Side-chain changes in a minibinder against a Bacillota zinc finger protein

The target, a zinc finger protein from Bacillota: MMTHELTCITCPIGCRLEIEENVIDGERQFDVSGNTCKRGETYAVNELTNPTRMVTTTVRIKGSHLRRIPVKTVEPIPKGDIMACMAELNEIVLEAPVACGDVVLEHVCGSGIAVVTTRSMERVERGSCQTVQAD

The starting binder, 90 residues long: GLPEPEEMEPILFPDGEETGYVFTVRRPVKAPILFQAEPGINVNAFREKGTDEVVIAVLIPAPLLRLKESRQRELAEAAAREALRLLERQ

Modelled complex:
């Protein structure tokens, strides 16, 4: 029997969870307490078995008014793959123009999960270098 | 000290349901981190290859998009500062 403590992140309440883990007939069993809703129980089990995360980051881009363009994984990836995902994306340099949703990688870290851009960026021409102040 | 972001820019997902903010700061950090600062606010911080710059990307989830933009920026800045504190503890 193993005991785990987690803080639930599925809502602003931030419940402190206690999880008792047992192995019965080769299967992991979880008894979750401290949650105020069912989502806390689901969160706890997922975090202890197969934690996944959406990855939001940037990649380099040439020919735009910015040096970087935001990208995201289209689905959560295994938490253990995040560092490899970032390393792979850190090798990427895109060329403007880019449309929002353009695929940057079709299979990040050999997964079936793509990385896409999360905004468009126009190509910058010499005659268009007047500055528009952004908030 | 607190981070002084060089750049903050909204990140729109392809369907427009979430936004994000990106900060770039110059810090000597050892390793990248990923954490969730608030329920639904994901933070990804890492050193950009070939530079001394740390990129901090903060995703604001759809429920928080109802807040005024100034409040969203405050949350994103707070999350970025927390990421830097965590990186410095490494």
């Amino acid at each position: 029997m193993m005991t785990h403590e987690l803080t639930c992140i599925t809502c602003p309440i931030g419940c402190r969870l206690e999880i008792e883990e047992n192995v019965i007939d080769g299967e992991r069993q979880f008894d979750v307490s401290g949650n105020t809703c069912k989502r806390g129980e689901t969160y706890a089990v997922n975090e202890l078995t197969n934690p996944t995360r959406m990855v939001t980051t940037t990649v380099r881009i040439k020919g735009s008014h910015l040096r970087r363009i935001p990208v995201k994984t289209v689905e959560p990836i295994p938490k253990g793959d995040i560092m490899a995902c970032m390393a792979e994306l850190n090798e990427i340099v895109l060329e403007a123009p880019v449309a929002c949703g353009d695929v940057v990688l079709e299979h990040v870290c050999g997964s079936g999960i793509a990385v896409v851009t999360t905004r468009s960026m126009e190509r910058v021409e010499r005659g268009s270098c007047q500055t528009v102040q952004a908030d | 000290g607190l981070p002084e972001p060089e750049e903050m820019e909204p990140i729109l997902f392809p369907d427009g349901e979430e936004t994000g903010y990106v900060f770039t700061v110059r810090r000597p950090v050892k390793a990248p981190i990923l954490f969730q600062a608030e329920p639904g606010i994901n933070v990804n911080a890492f050193r950009e290859k070939g530079t001394d710059e740390v990129v901090i990307a903060v995703l604001i989830p759809a429920p928080l998009l109802r807040l005024k933009e100034s409040r969203q920026r405050e949350l994103a800045e707070a999350a970025a500062r927390e990421a830097l504190r965590l990186l410095e503890r490494q």

The site combined exposed strands, a helical patch and several arginines. Binder Pro32, Leu34, Asn44 and Phe46 covered the hydrophobic helical residues Ile82, Met83 and Met86 of the target, while binder Ile11 and Phe13 lay against target Pro70 and Lys72. Binder Glu9, Glu48 and Lys49 formed salt bridges with target Arg119, Arg68 and Glu91, respectively.

All structures and binding effects here were computed, not measured, and may be mistaken. Each round made substitutions in the incumbent, the best binder so far, and was judged against it.

Round 1, F13T/K49P, was predicted to destabilize the complex. Threonine removed the binder ring that had rested on target Lys72, and proline removed the charge paired with target Glu91. Proline also constrained a loop whose backbone had hydrogen-bonded to target Asn90. The variant could not be placed reliably, and either substitution might have been responsible.

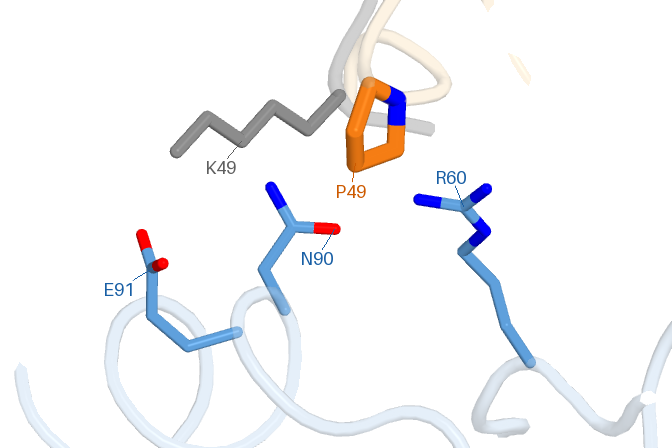
K49P is shown with the old side chain gray, the new one orange, and target Arg60, Asn90 and Glu91 blue. In every panel, a dashed line is a polar contact in that particular model; a bond that most other predictions lack is treated as absent in the text.

In round 2, E48H alone was predicted to destabilize the complex. Binder Glu48 had reached from a loop to lie against target Arg60 and pair with Arg68. Histidine's contacts were uncertain, but a mostly neutral ring was probably a poor replacement for a carboxylate among arginines.

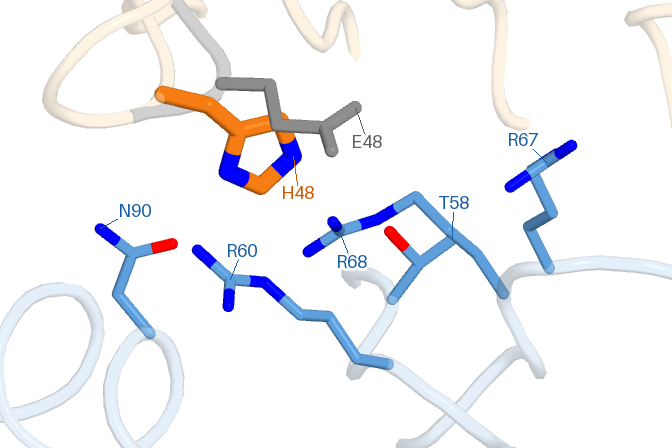
E48H is shown with target Arg60, Arg67 and Arg68.

For E53Y/R73N in round 3, the prediction was again destabilization. Binder Glu53 had only grazed target Arg67, and binder Arg73, on a helix, had no lasting target contact. Losing an acid near the arginines may have mattered, though no dependable arrangement emerged to support that reading.

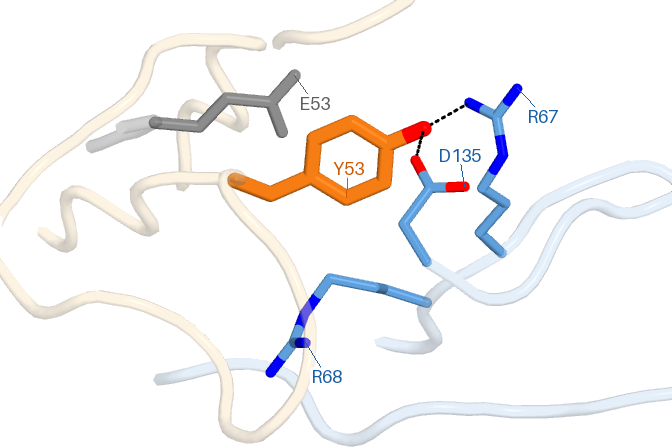
E53Y appears with target Arg67, Arg68 and Asp135.

Round 4 brought N44E/V55L, which was predicted to destabilize the complex. These binder strand positions had touched target Met86 and Arg68, respectively. A charge beside methionine or extra bulk against arginine could have been costly, but the new contacts remained unresolved.

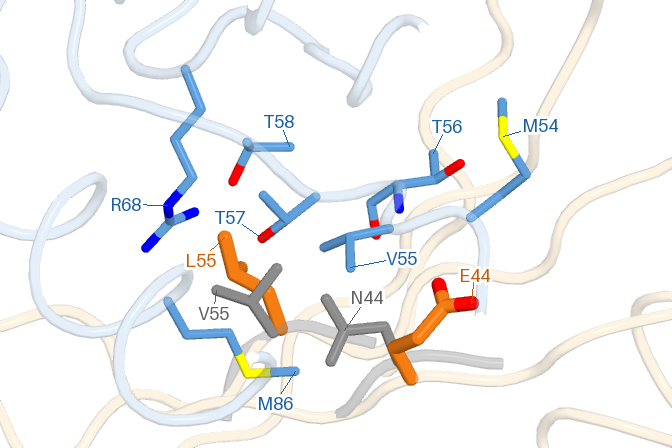
N44E/V55L is overlaid on the incumbent's pose, near target Thr56, Thr57, Arg68 and Met86.

With K49H/L59M in round 5, predicted stability hardly changed, and the incumbent stayed. Histidine was unlikely to preserve the salt bridge to target Glu91, while methionine replaced a leucine that only brushed target Thr56. The tie suggested that binder Lys49 was replaceable, although the variant's placement was uncertain.

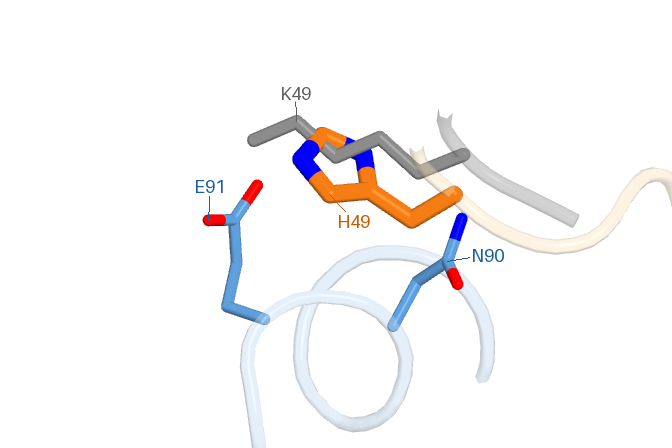
K49H is overlaid on the incumbent's pose beside target Asn90 and Glu91.

Round 6, L12E/K49P/A57N, was predicted neither to stabilize nor to destabilize the complex, and was not kept. Binder Leu12 had lightly touched target Thr118, and binder Ala57 had skimmed target Thr56 and Thr57. No trustworthy pose showed the new contacts. K49P had now appeared in both a loss and a tie, so its companions apparently mattered.

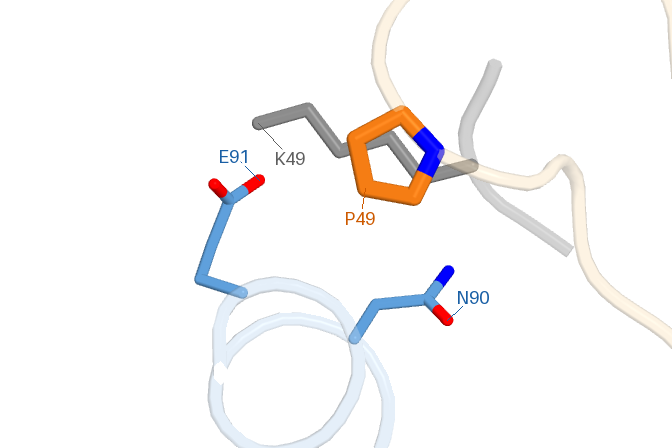
K49P is drawn beside target Asn90 and Glu91.

L12Q/Q36L left predicted stability about level in round 7 and was set aside. Neither new side chain held a target contact. The binder shifted, bringing its Phe46 onto target Arg68 and its Leu59 onto target Thr56. Meanwhile binder Pro14 left target Lys72, and binder Lys49 lost its backbone hydrogen bond to target Asn90, perhaps cancelling those gains.

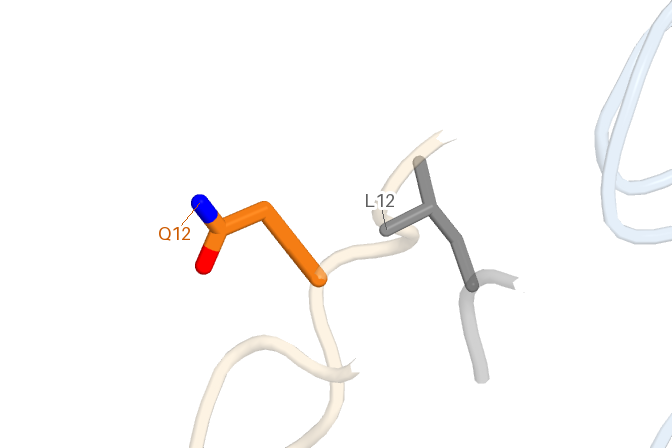
L12Q is shown with the old binder laid onto the new pose and no target residue close enough to draw.

Round 8 combined Q36F/E53R/V55R and was predicted to destabilize the complex. Binder Gln36 had made no regular contact, but the other substitutions put positive charges at positions next to target Arg67 and Arg68. Repulsion was a plausible cause, though the variant had no convincing bound model.

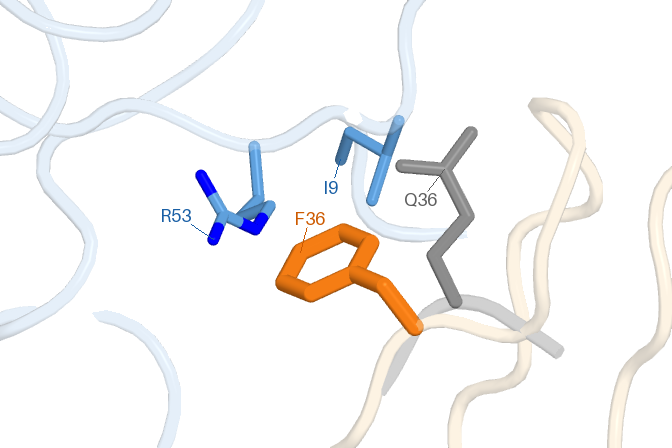
Q36F is overlaid on the incumbent's pose with target Ile9 and Arg53.

In round 9, T24Y was predicted to stabilize the complex greatly, and the variant became the incumbent. Binder Thr24, on the second strand, had scarcely reached target Arg68, whereas tyrosine packed against both Arg67 and Arg68. An aromatic ring offers a broad face to arginine's flat, charged end, which may explain the gain.

The binder also shifted. Its Asn44 gained a hydrogen bond to target Thr57, and its Phe46 and Leu59 settled onto target Arg68 and Thr56. Binder Pro14 and Val22 gave up their packing on target Lys72 and Thr58.

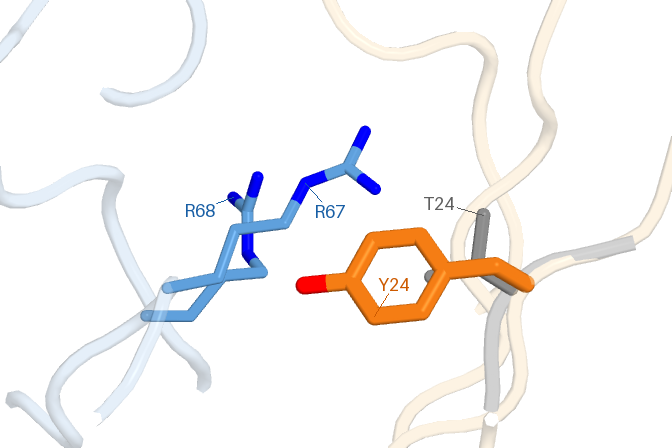
T24Y is shown with target Arg67 and Arg68, the old binder laid onto the new pose.

A large destabilization was predicted for Y24S/L59A in round 10. Binder Ser24 lost the contacts with the target arginines, and Ala59 hardly reached target Thr56. As the pose moved, binder Asn44 lost its hydrogen bonds to target Thr56 and Thr57, and binder Phe46 left target Arg68. New packing elsewhere, including binder Val22 on target Thr58, evidently did not make up for trimming both side chains.

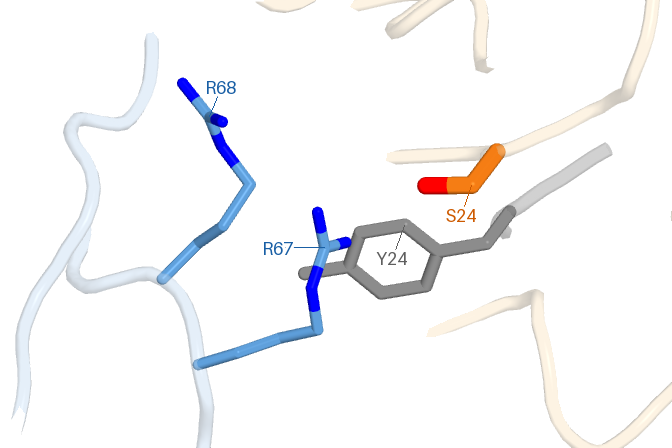
Y24S appears beside target Arg67 and Arg68.

Round 11, Y24V, was predicted to destabilize the complex severely. Although valine's contacts could not be assigned, this single substitution isolated the value of binder Tyr24. Valine is short and branched like the original threonine, and it was probably unable to span target Arg67 and Arg68. Hydrophobicity alone did not seem sufficient.

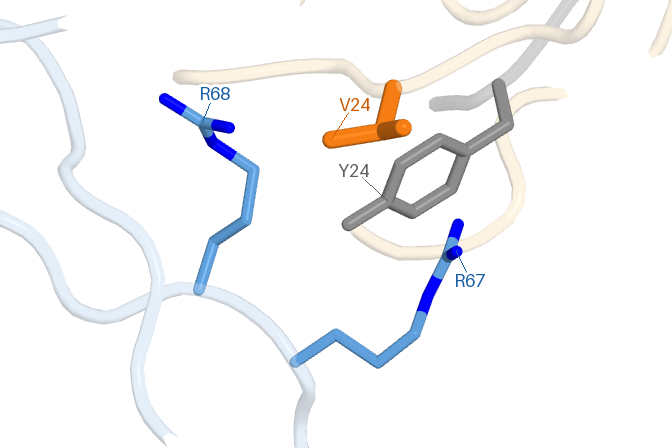
Y24V appears beside target Arg67 and Arg68.

L12N/A57N, in round 12, was predicted to stabilize the complex and was carried forward with Tyr24. Binder position 12 stayed out of steady contact. Where binder Ala57 had just grazed target Thr58, asparagine packed against it and hydrogen-bonded to both Thr57 and Thr58. Its amide can donate and accept hydrogen bonds, which suits a threonine-rich strand. Binder Lys49 also gained a backbone hydrogen bond to target Arg60. A57N had brought no net gain in round 6, possibly because its companions differed or Tyr24 was absent.

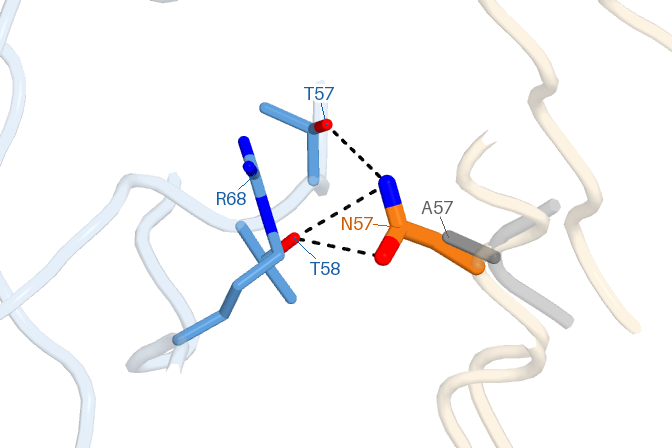
A57N is drawn with target Thr57, Thr58 and Arg68.

Round 13 added E18F/L34A/L59F, which was predicted to stabilize the complex further and gave a new incumbent. Binder Phe59 covered target Thr56 and Thr57, where leucine had packed only on Thr56. Binder position 18 lost its faint contact with target Thr56, and binder Ala34, like the leucine before it, only skimmed the target's helical patch. Binder Met8 and Phe46 lost packing on target Leu66 and Met86. The broader ring at position 59 was a plausible contributor, but no variant separated the three substitutions.

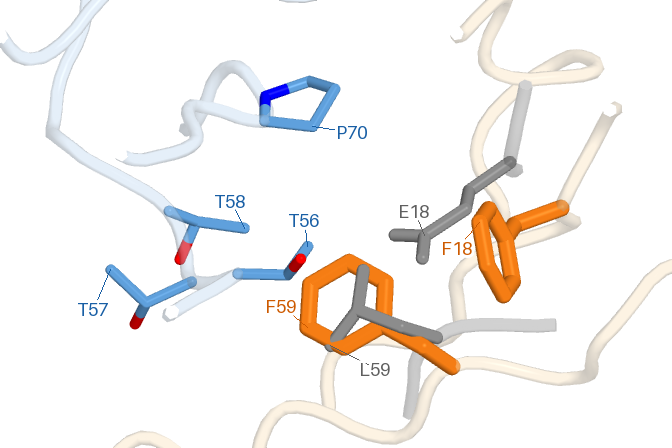
L59F and E18F are shown with target Thr56, Thr57, Thr58 and Pro70.

E6D made little difference to predicted stability in round 14, so binder Glu6 stayed. Both acids rested against target Leu66, suggesting that this loop position tolerated a shorter side chain.

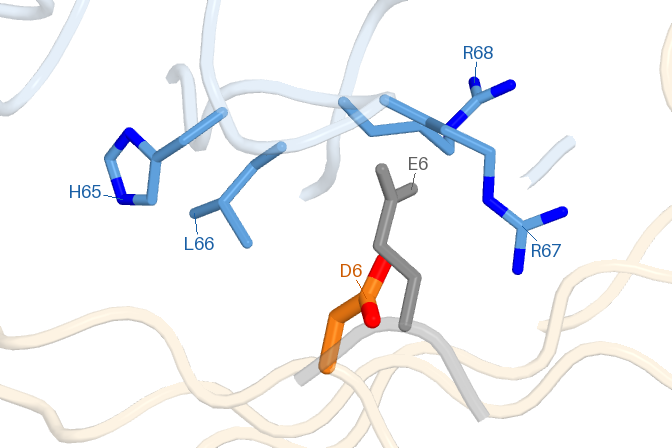
E6D is shown with target His65, Leu66, Arg67 and Arg68.

In round 15, F13G/P14I/V55E was predicted to destabilize the complex sharply. Binder Phe13 had packed on target Lys72 and Thr118, binder Val55 had touched target Arg68, and binder Pro14 had no persistent contact. Glycine removed the ring and may have loosened the strand. Glutamate might seem a natural partner for the arginine, but it did not rescue this combination. With no reliable pose, the cause remained open.

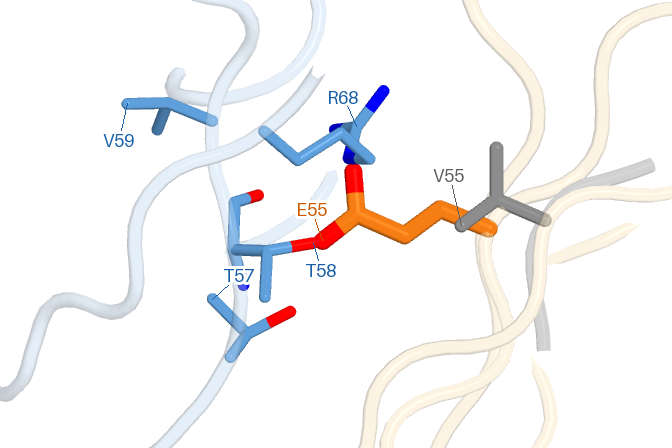
V55E is overlaid on the incumbent's pose near target Thr57, Thr58, Val59 and Arg68.

Round 16, N12L, left predicted stability essentially unchanged, and the incumbent kept Asn12. Neither side chain engaged the target, although binder Phe18 now packed on target Thr56. Because restoring leucine mattered so little, A57N was the likelier source of the gain in round 12.

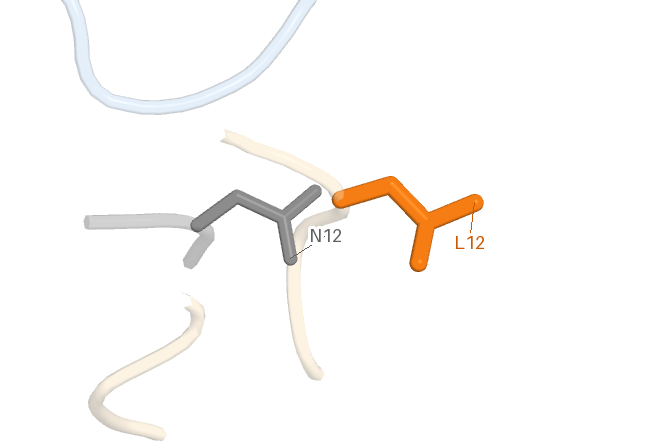
N12L is shown with the old binder laid onto the new pose and no target residue within drawing range.

The best design overall came from round 13 and carried L12N/E18F/T24Y/L34A/A57N/L59F. Its interface was modelled with confidence, and its complex was predicted to be far more stable than the starting one.

Its sequence was: GLPEPEEMEPINFPDGEFTGYVFYVRRPVKAPIAFQAEPGINVNAFREKGTDEVVINVFIPAPLLRLKESRQRELAEAAAREALRLLERQ

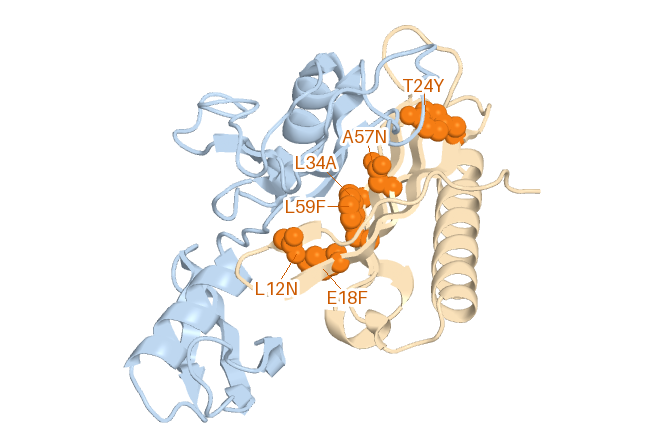
The whole final complex is shown with the target pale blue, the binder pale orange and side chains that differ from the start as orange spheres.

The predictions favored a binder that met the target's arginines with both aromatic packing and negative charge. Single substitutions gave the firmest support to binder Tyr24, against target Arg67 and Arg68, and to binder Glu48, which ended up paired with those residues and Arg60. Binder Phe46, Glu53 and Val55 completed that patch. Along target Thr56 to Thr58, the favored design offered hydrogen-bonding amides at Asn44 and Asn57 and a large hydrophobic side chain at Phe59, though these were only changed in combinations. Binder Ile11, Phe13 and Pro32 supplied nonpolar packing on target Pro70, Lys72 and Met83, while binder positions 6 and 12 tolerated the alternatives tried.

The predictions argued against a small side chain at binder position 24 and against trading the acid at 48 for histidine. More tentatively, they disfavored removing the ring at 13 or the acid at 53, shrinking 59, and placing a charge at 44 or 55.